The target was a DUF3127 domain-containing protein from Verrucomicrobiota.

Target sequence: MYEMVGSVKLIEETQTFSSGFSKREFVITTEDKYPQDVKFEATKEKIEQVDRLKEGDHVKVSFNIRGNEYKGRYYVNLQAWKIENAGGEVSPSLDAAGGSSAPSGGGNLDDLEESPF

Starting minibinder sequence: SPALEALNRELAAISKELTPAEVDLRELREEQKRAPSGRTARKIRRLDKRIERLYNKYDKVFDKIIEERQREEAAAQ

Computed backbone of the complex, before any changes:
Amino acid sequence: MYEMVGSVKLIEETQTFSSGFSKREFVITTEDKYPQDVKFEATKEKIEQVDRLKEGDHVKVSFNIRGNEYKGRYYVNLQAWKIENAGGEVSPSLDAAGGSSAPSGGGNLDDLEESPF
Amino acid sequence: SPALEALNRELAAISKELTPAEVDLRELREEQKRAPSGRTARKIRRLDKRIERLYNKYDKVFDKIIEERQREEAAAQ
């Protein structure tokens, strides 16, 4: 079981599949010296919790890590199952985040270009 | 615990089916966007239904894992 605290940066539109199944993705930014943007997904009735979010909300996200290899590539999804207001809480340790490609898989390295000085 | 271990095995099995299905769906959607066809549309609908079944199973098992962990934590207090 993993938890992460941060502020809501982006809430994507709900994706509805042809069978009626739906998924909604959102991004939080960790509130530490070197912030990280972390994308989560919520499915089915858990989407109601995402629907209540606004950009800038300070939240604690409880999630599971789903990771697998397929056709020589490694895929990771962070599946949120509980989103709570974290008003006034400090960001917890990131030790639970595990670090296995916390950003979406390795293929989009160019947008990390930044000034070294 | 044996109960948690069995549930975690079941979750991992469902997870192993979900990843390929989601990757294949993404590829089919890109193909349909580039070259629309009835065949590709049918494949997408079939895969959507499979993914829904897998997510339903996943959510059920995961909820049981959360419930069992909470039960074990309460017993340890």

Every structure and outcome here reflects how a prediction model saw the interface, and none was measured in a lab.

Round 1 made the change T19H in the binder's first helix, and predicted affinity fell sharply. The threonine had hydrogen-bonded to target N68 and rested against both N68 and Y75. With histidine, the binder could not be placed reliably on the target, so there were no new contacts to interpret. The ring was probably too bulky for a site that suited a short polar side chain. The starting design remained the reference, the best design so far, on which each change was made and judged.

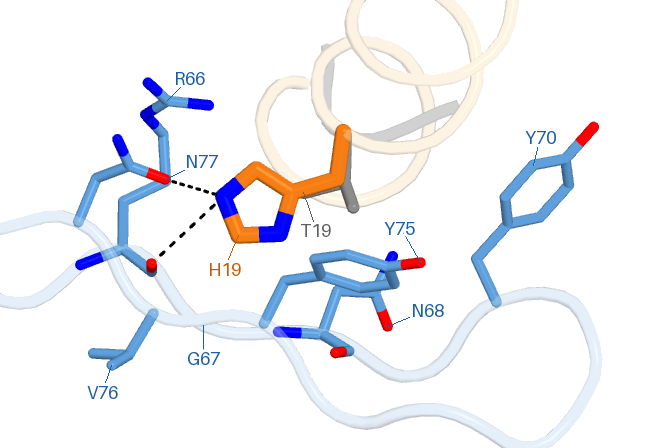
T19H, with the old side chain in gray, the new one in orange and target residues, including N68, Y75 and N77, in blue. Dashes in these pictures mark polar contacts in a single prediction; only those that persist from model to model count as bonds in the text.

In round 2, E27L in the first helix left computed binding about level. The glutamate had formed a salt bridge with target K71, whereas leucine found no lasting partner. That charge pair apparently added little, as is common for salt bridges exposed to water. The change was not kept.

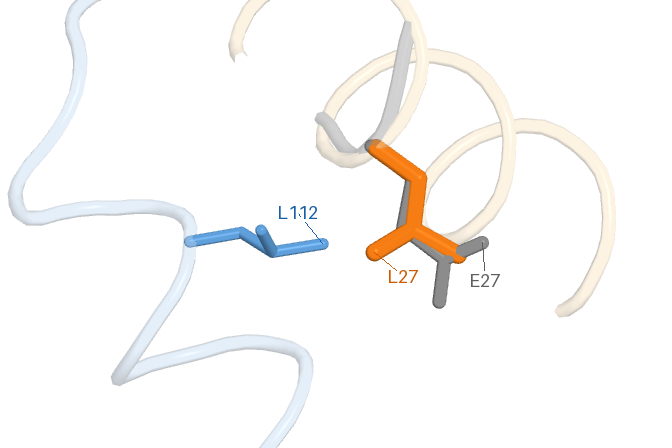
E27L and target L112, with the old binder overlaid on the new pose.

Round 3 introduced P20A in the first helix, and predicted affinity rose. Proline and alanine both lay against target Y70, so the contacts alone did not explain the gain. Proline lacks the backbone NH that a helix uses for hydrogen bonding, and replacing it may have let this stretch sit more regularly against the target. This design became the reference.

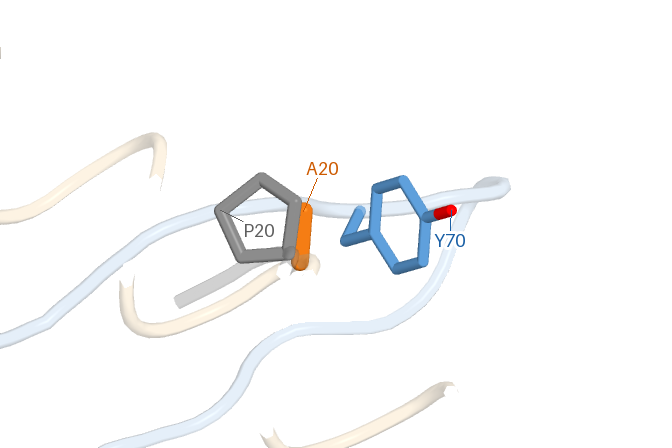
P20A beside target Y70.

Round 4 tried D59Q in the second helix, with no real shift in predicted affinity. In the reference, the aspartate hydrogen-bonded to target T43 and leaned on K44. Glutamine held no consistent contact, while binder D48 picked up one with target S18. Either the aspartate's interactions were worth little or their loss was offset, and D59 stayed.

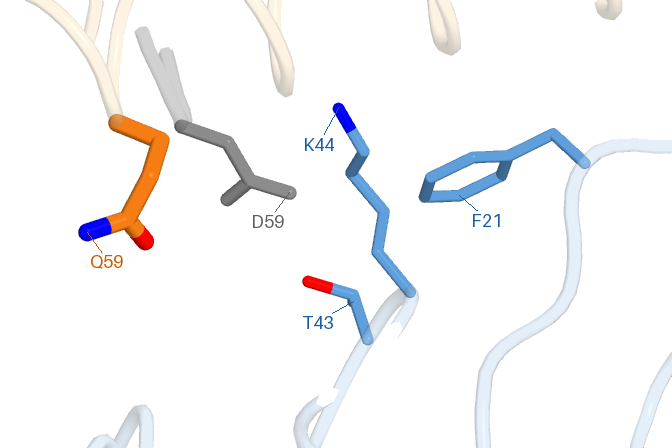
D59Q near target F21, T43 and K44.

With D48Y in the second helix, round 5 saw computed binding hold roughly steady. The aspartate had touched target F17. In a shifted pose, the tyrosine instead met F117 at the very end of the target chain, and binder Y58 gained a hydrogen bond to target Q79. The new aromatic pairing brought no net advantage and was set aside.

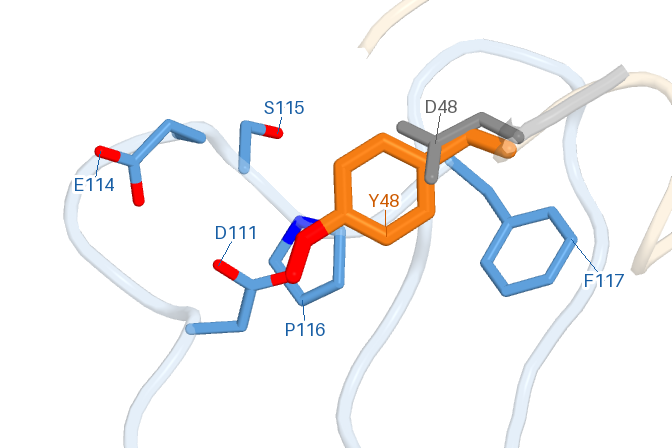
D48Y with target E114, S115, P116 and F117, the old binder superimposed on the new pose.

Computed binding went down in round 6 with S15W, in the first helix. Tryptophan preserved the serine's contact with target R66 and the backbone hydrogen bond to N68, but lost the side-chain hydrogen bond to N68. On the second helix, Y55 lost its hydrogen bond to target R66 and Y58 its contact with target Q79, although D59 gained a salt bridge to target K44. The large ring seemed both to remove a useful polar bond and to disturb the surroundings of R66. Serine was retained.

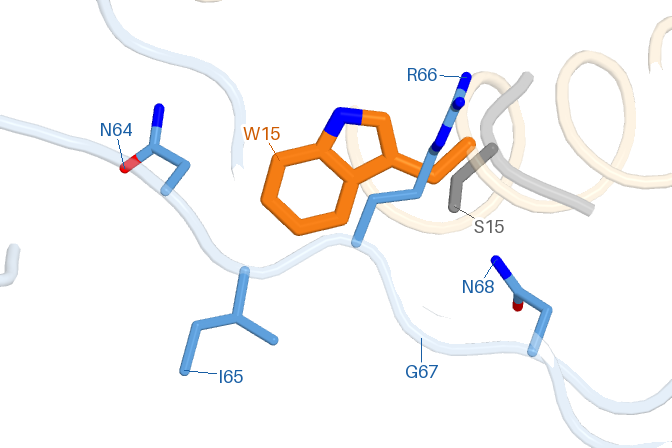
S15W alongside target N64, R66 and N68.

Round 7 tested D48L, and predicted affinity was essentially unchanged. Leucine sat against target F17 just as the aspartate had. A hydrophobic side chain might look the better partner for a phenyl ring, but this contact appeared to gain nothing from one, and the reference stood.

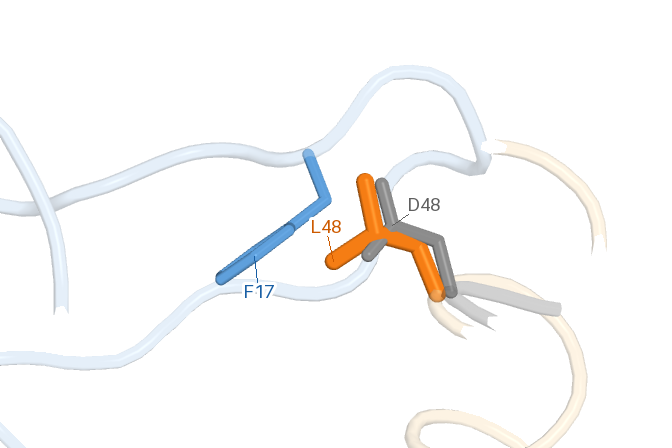
D48L next to target F17, with the old binder overlaid on the new pose.

In round 8, F62S in the second helix made little difference to computed binding. The phenylalanine had lain against target N64 and W81, and serine replaced that packing with a hydrogen bond to N64. The polar bond may have made up for the lost surface, or the ring may have contributed less than its size suggested. F62 was kept.

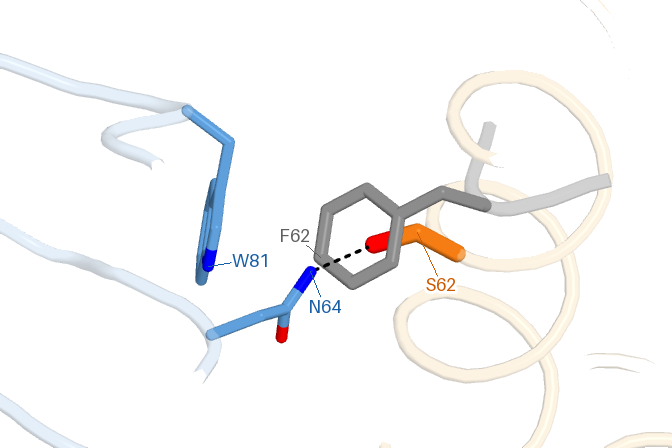
F62S with target N64 and W81.

Round 9 brought T19Q, and predicted affinity fell. Glutamine still touched target N68 and Y75, but its hydrogen bond went to N77 instead of N68. A new salt bridge between binder D59 and target K44 did not compensate. Together with the histidine result, this suggested that the site favored a compact residue whose polar group reached N68, and threonine stayed.

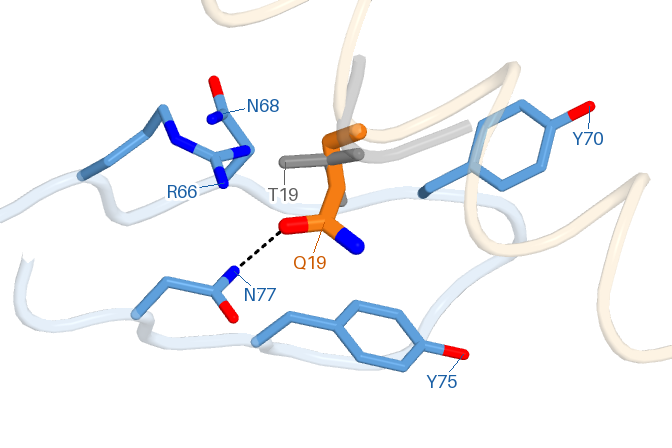
T19Q among target R66, N68, Y75 and N77.

After A20Y in round 10, computed binding stayed about where it was. Tyrosine contacted target Y70, as alanine had, and binder F62 gained a contact with target M1. Offering Y70 an aromatic partner appeared to add nothing over a methyl group, so the reference kept alanine.

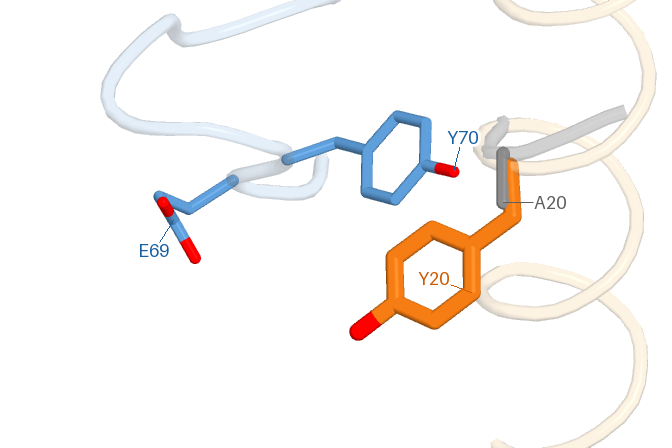
A20Y beside target E69 and Y70.

Round 11 made the change D59Y, and computed binding went down. The aspartate's hydrogen bond to target T43 and its contact with K44 were lost, and the tyrosine only grazed T43, Q79 and A80. Binder Y58 gained a hydrogen bond to target Q79. Since glutamine had given up the same contacts without penalty, the likelier problem was a bulky ring that found no good seat on this polar patch. The change was dropped.

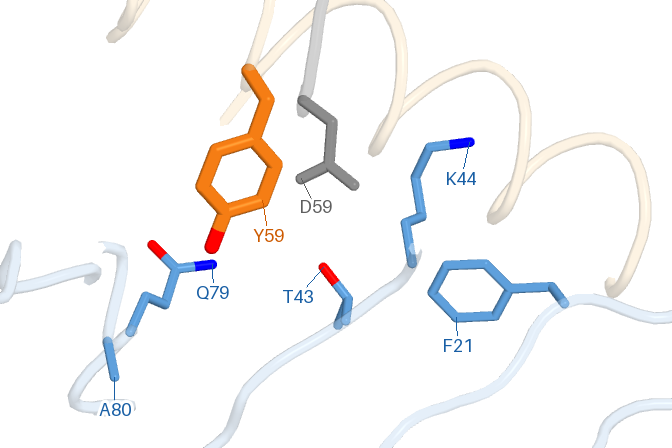
D59Y near target T43, K44, Q79 and A80.

Predicted affinity hardly moved with A20M in round 12. Methionine also rested on target Y70, and binder K16 gained a salt bridge to target E69 and a hydrogen bond to its backbone. Alanine, tyrosine and methionine had now fared alike, which supported the idea that the earlier gain came from removing proline. Alanine remained.

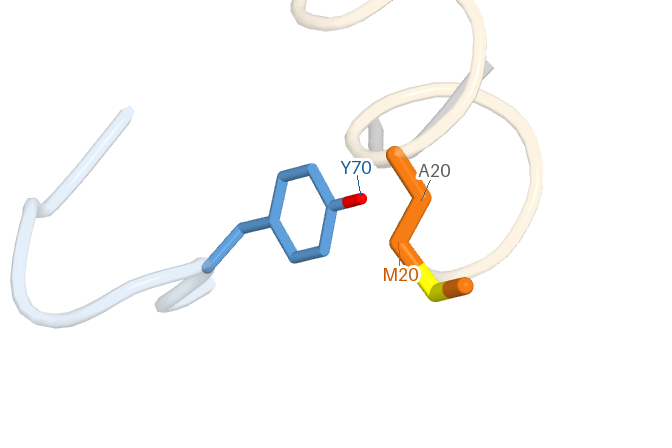
A20M with target Y70.

In round 13, L18F in the first helix sent computed binding down. Both side chains lay against target R66, but with phenylalanine present, binder Y55 lost its hydrogen bond to that arginine. The rigid ring may have displaced R66 or fitted it less well than leucine did. As with S15W, added bulk beside this arginine fared poorly, and L18 stayed.

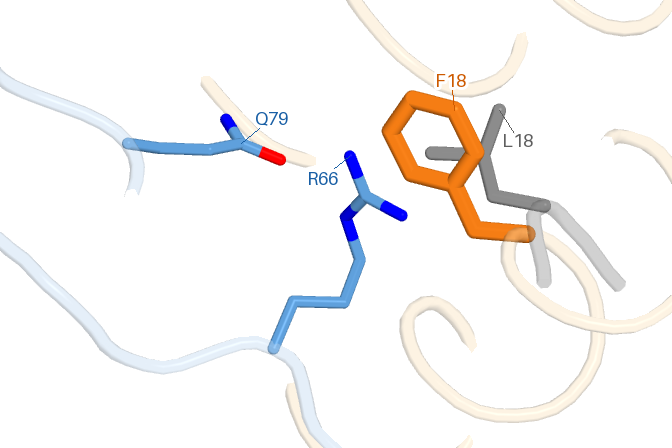
L18F near target R66 and Q79.

Round 14 introduced I66L, toward the end of the second helix, and computed binding went up. Leucine touched the same target residues as isoleucine, M1 and W81, and binder F62 now reached M1 too. Leucine branches farther from the backbone and suits a helix better, so it may have settled more comfortably on this hydrophobic patch. The design carrying P20A and I66L became the reference.

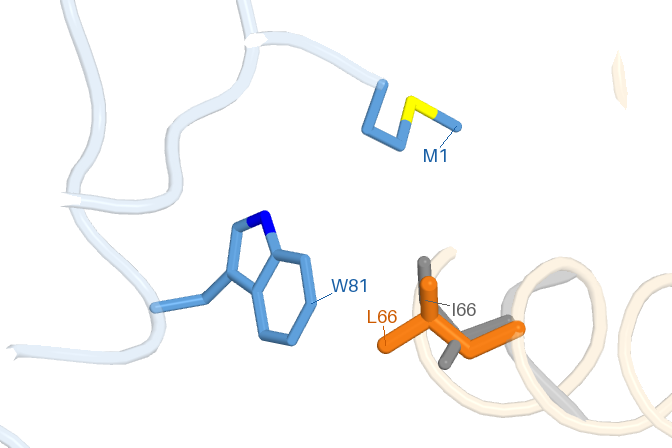
I66L with target M1 and W81, the old binder superimposed on the new pose.

Round 15 repeated D59Y on the new reference, and predicted affinity fell again. This time the aspartate had only brushed target T43, K44 and K46, and the tyrosine was similarly distant from T43 and Q79. Hydrogen bonds appeared from binder T19 to target R66 and from binder Y58 to target Q79. The contacts did not account for the drop, though an uncharged ring plausibly suited the nearby lysines poorly. D59 was retained.

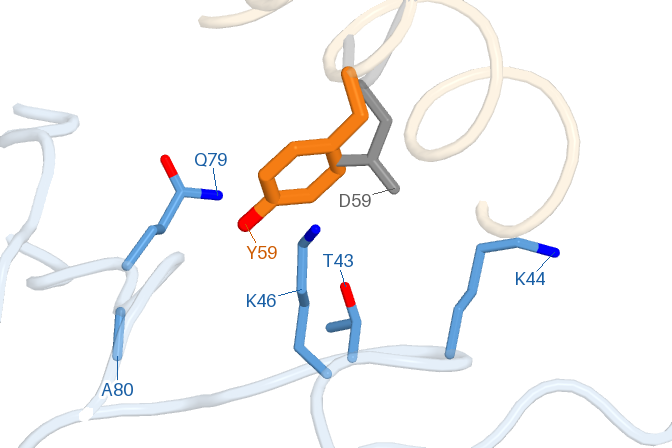
D59Y among target T43, K44, K46 and Q79.

D48E, in round 16, left predicted affinity much the same. In this reference the aspartate touched target F17 and S18 and hydrogen-bonded to both the side chain and the backbone of S18. Glutamate kept all of this except the packing against S18, and binder D59 gained a salt bridge to target K44. The longer acid seemed an even substitute and was not adopted.

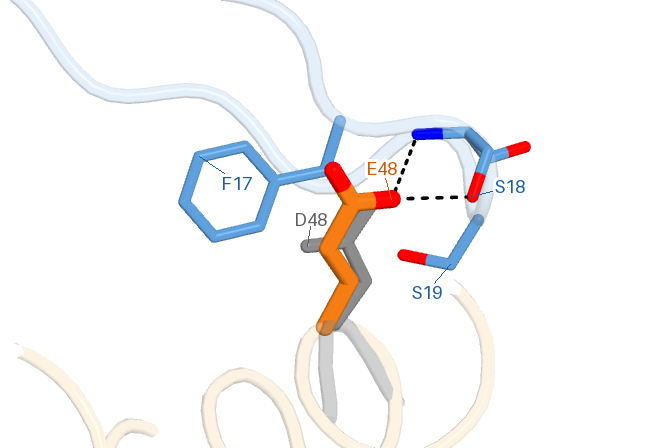
D48E beside target F17, S18 and S19.

Round 17 tried L66V, and computed binding went down. Leucine had reached target M1 and W81, while valine made no persistent contact with the target. Being a carbon smaller than either leucine or isoleucine, it was probably too short to span the gap. Leucine stayed.

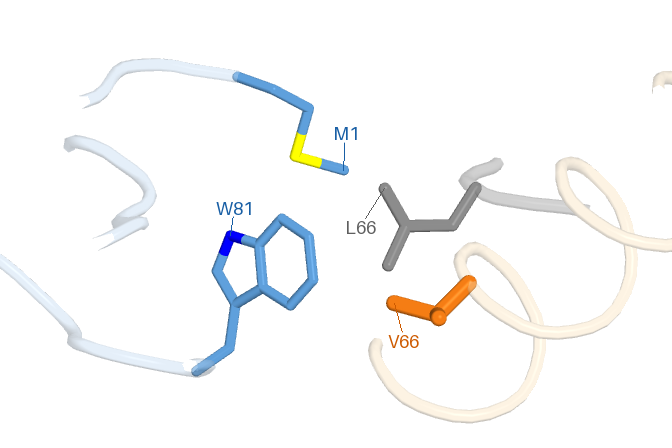
L66V with target M1 and W81.

With Y55D in the second helix, predicted affinity rose in round 18. The tyrosine had rested on target F21 and T43 and hydrogen-bonded to E41 and R66. Aspartate kept the F21 and T43 contacts but exchanged those bonds for a hydrogen bond to T43, plus a backbone hydrogen bond and a salt bridge with K44. Elsewhere, binder I51 reached target F21 and binder D59 paired with target K44, while binder E22 lost a salt bridge to target K23. A short acid likely complemented the hydroxyl of T43 and the positive charge of K44 better than the ring had. This design became the reference.

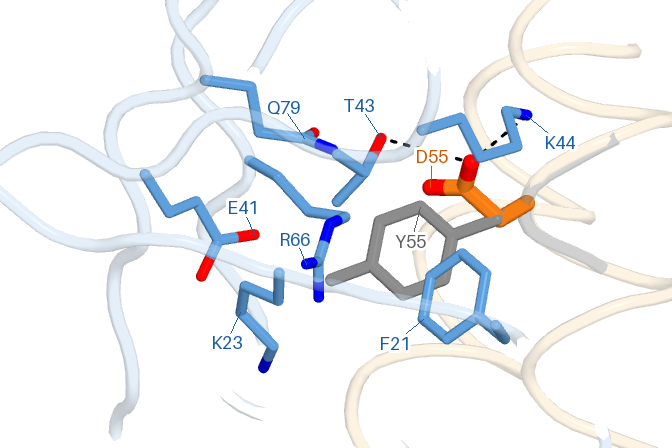
Y55D among target F21, E41, T43, K44 and R66.

Round 19 applied D48E to that reference, and computed binding was about the same. Glutamate reproduced the aspartate's contact with target F17 and its hydrogen bonds to S18. Binder E22 regained its salt bridge to target K23, while binder I51 lost touch with target F21. The two acids again looked interchangeable, and D48 was kept.

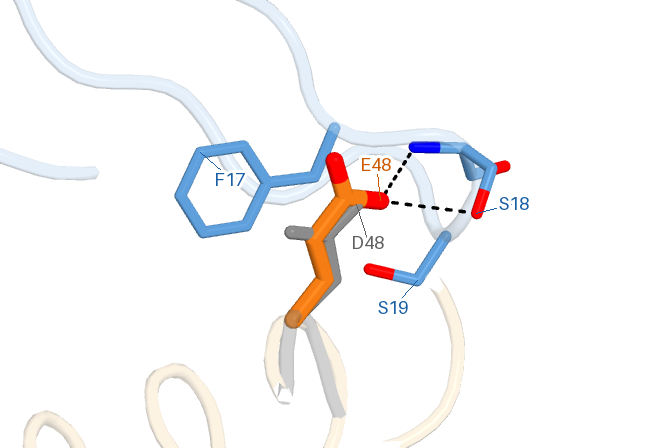
D48E near target F17, S18 and S19.

The best design overall came from round 18 and carried P20A, I66L and Y55D. Its predicted affinity was far above that of the start, and its interface was modelled with confidence.

Final sequence: SPALEALNRELAAISKELTAAEVDLRELREEQKRAPSGRTARKIRRLDKRIERLDNKYDKVFDKILEERQREEAAAQ

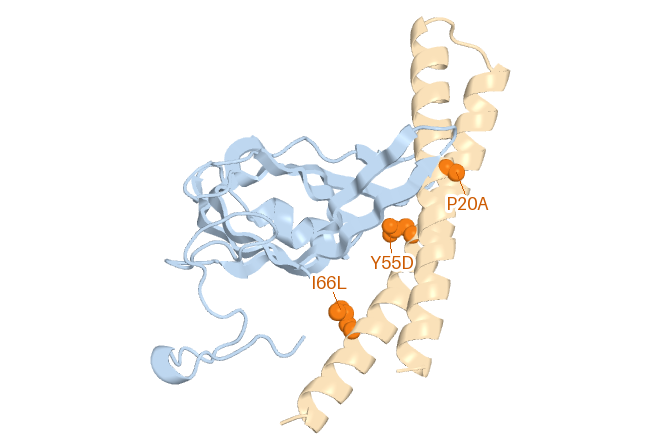
The whole final complex, with the target in pale blue, the binder in pale orange and the side chains that differ from the start as orange spheres.

On the binder's first helix, the predictions favored compact side chains facing target R66, N68 and Y75: S15 and T19 to hydrogen-bond with N68, and L18 to lie against R66. Position 20, beside target Y70, did better with alanine than with proline and accepted larger residues without further gain. On the second helix, they favored a short acid at 55 to engage target T43 and K44, and leucine at 66, with enough hydrophobic reach for target M1 and W81.

Binder positions 27, 48 and 62 tolerated the replacements tried, and 59 accepted glutamine, so a contact gained or lost did not always move predicted affinity. The choices to avoid, by these predictions, were larger side chains at 15, 18 and 19, proline at 20, tyrosine at 59 and a residue as short as valine at 66.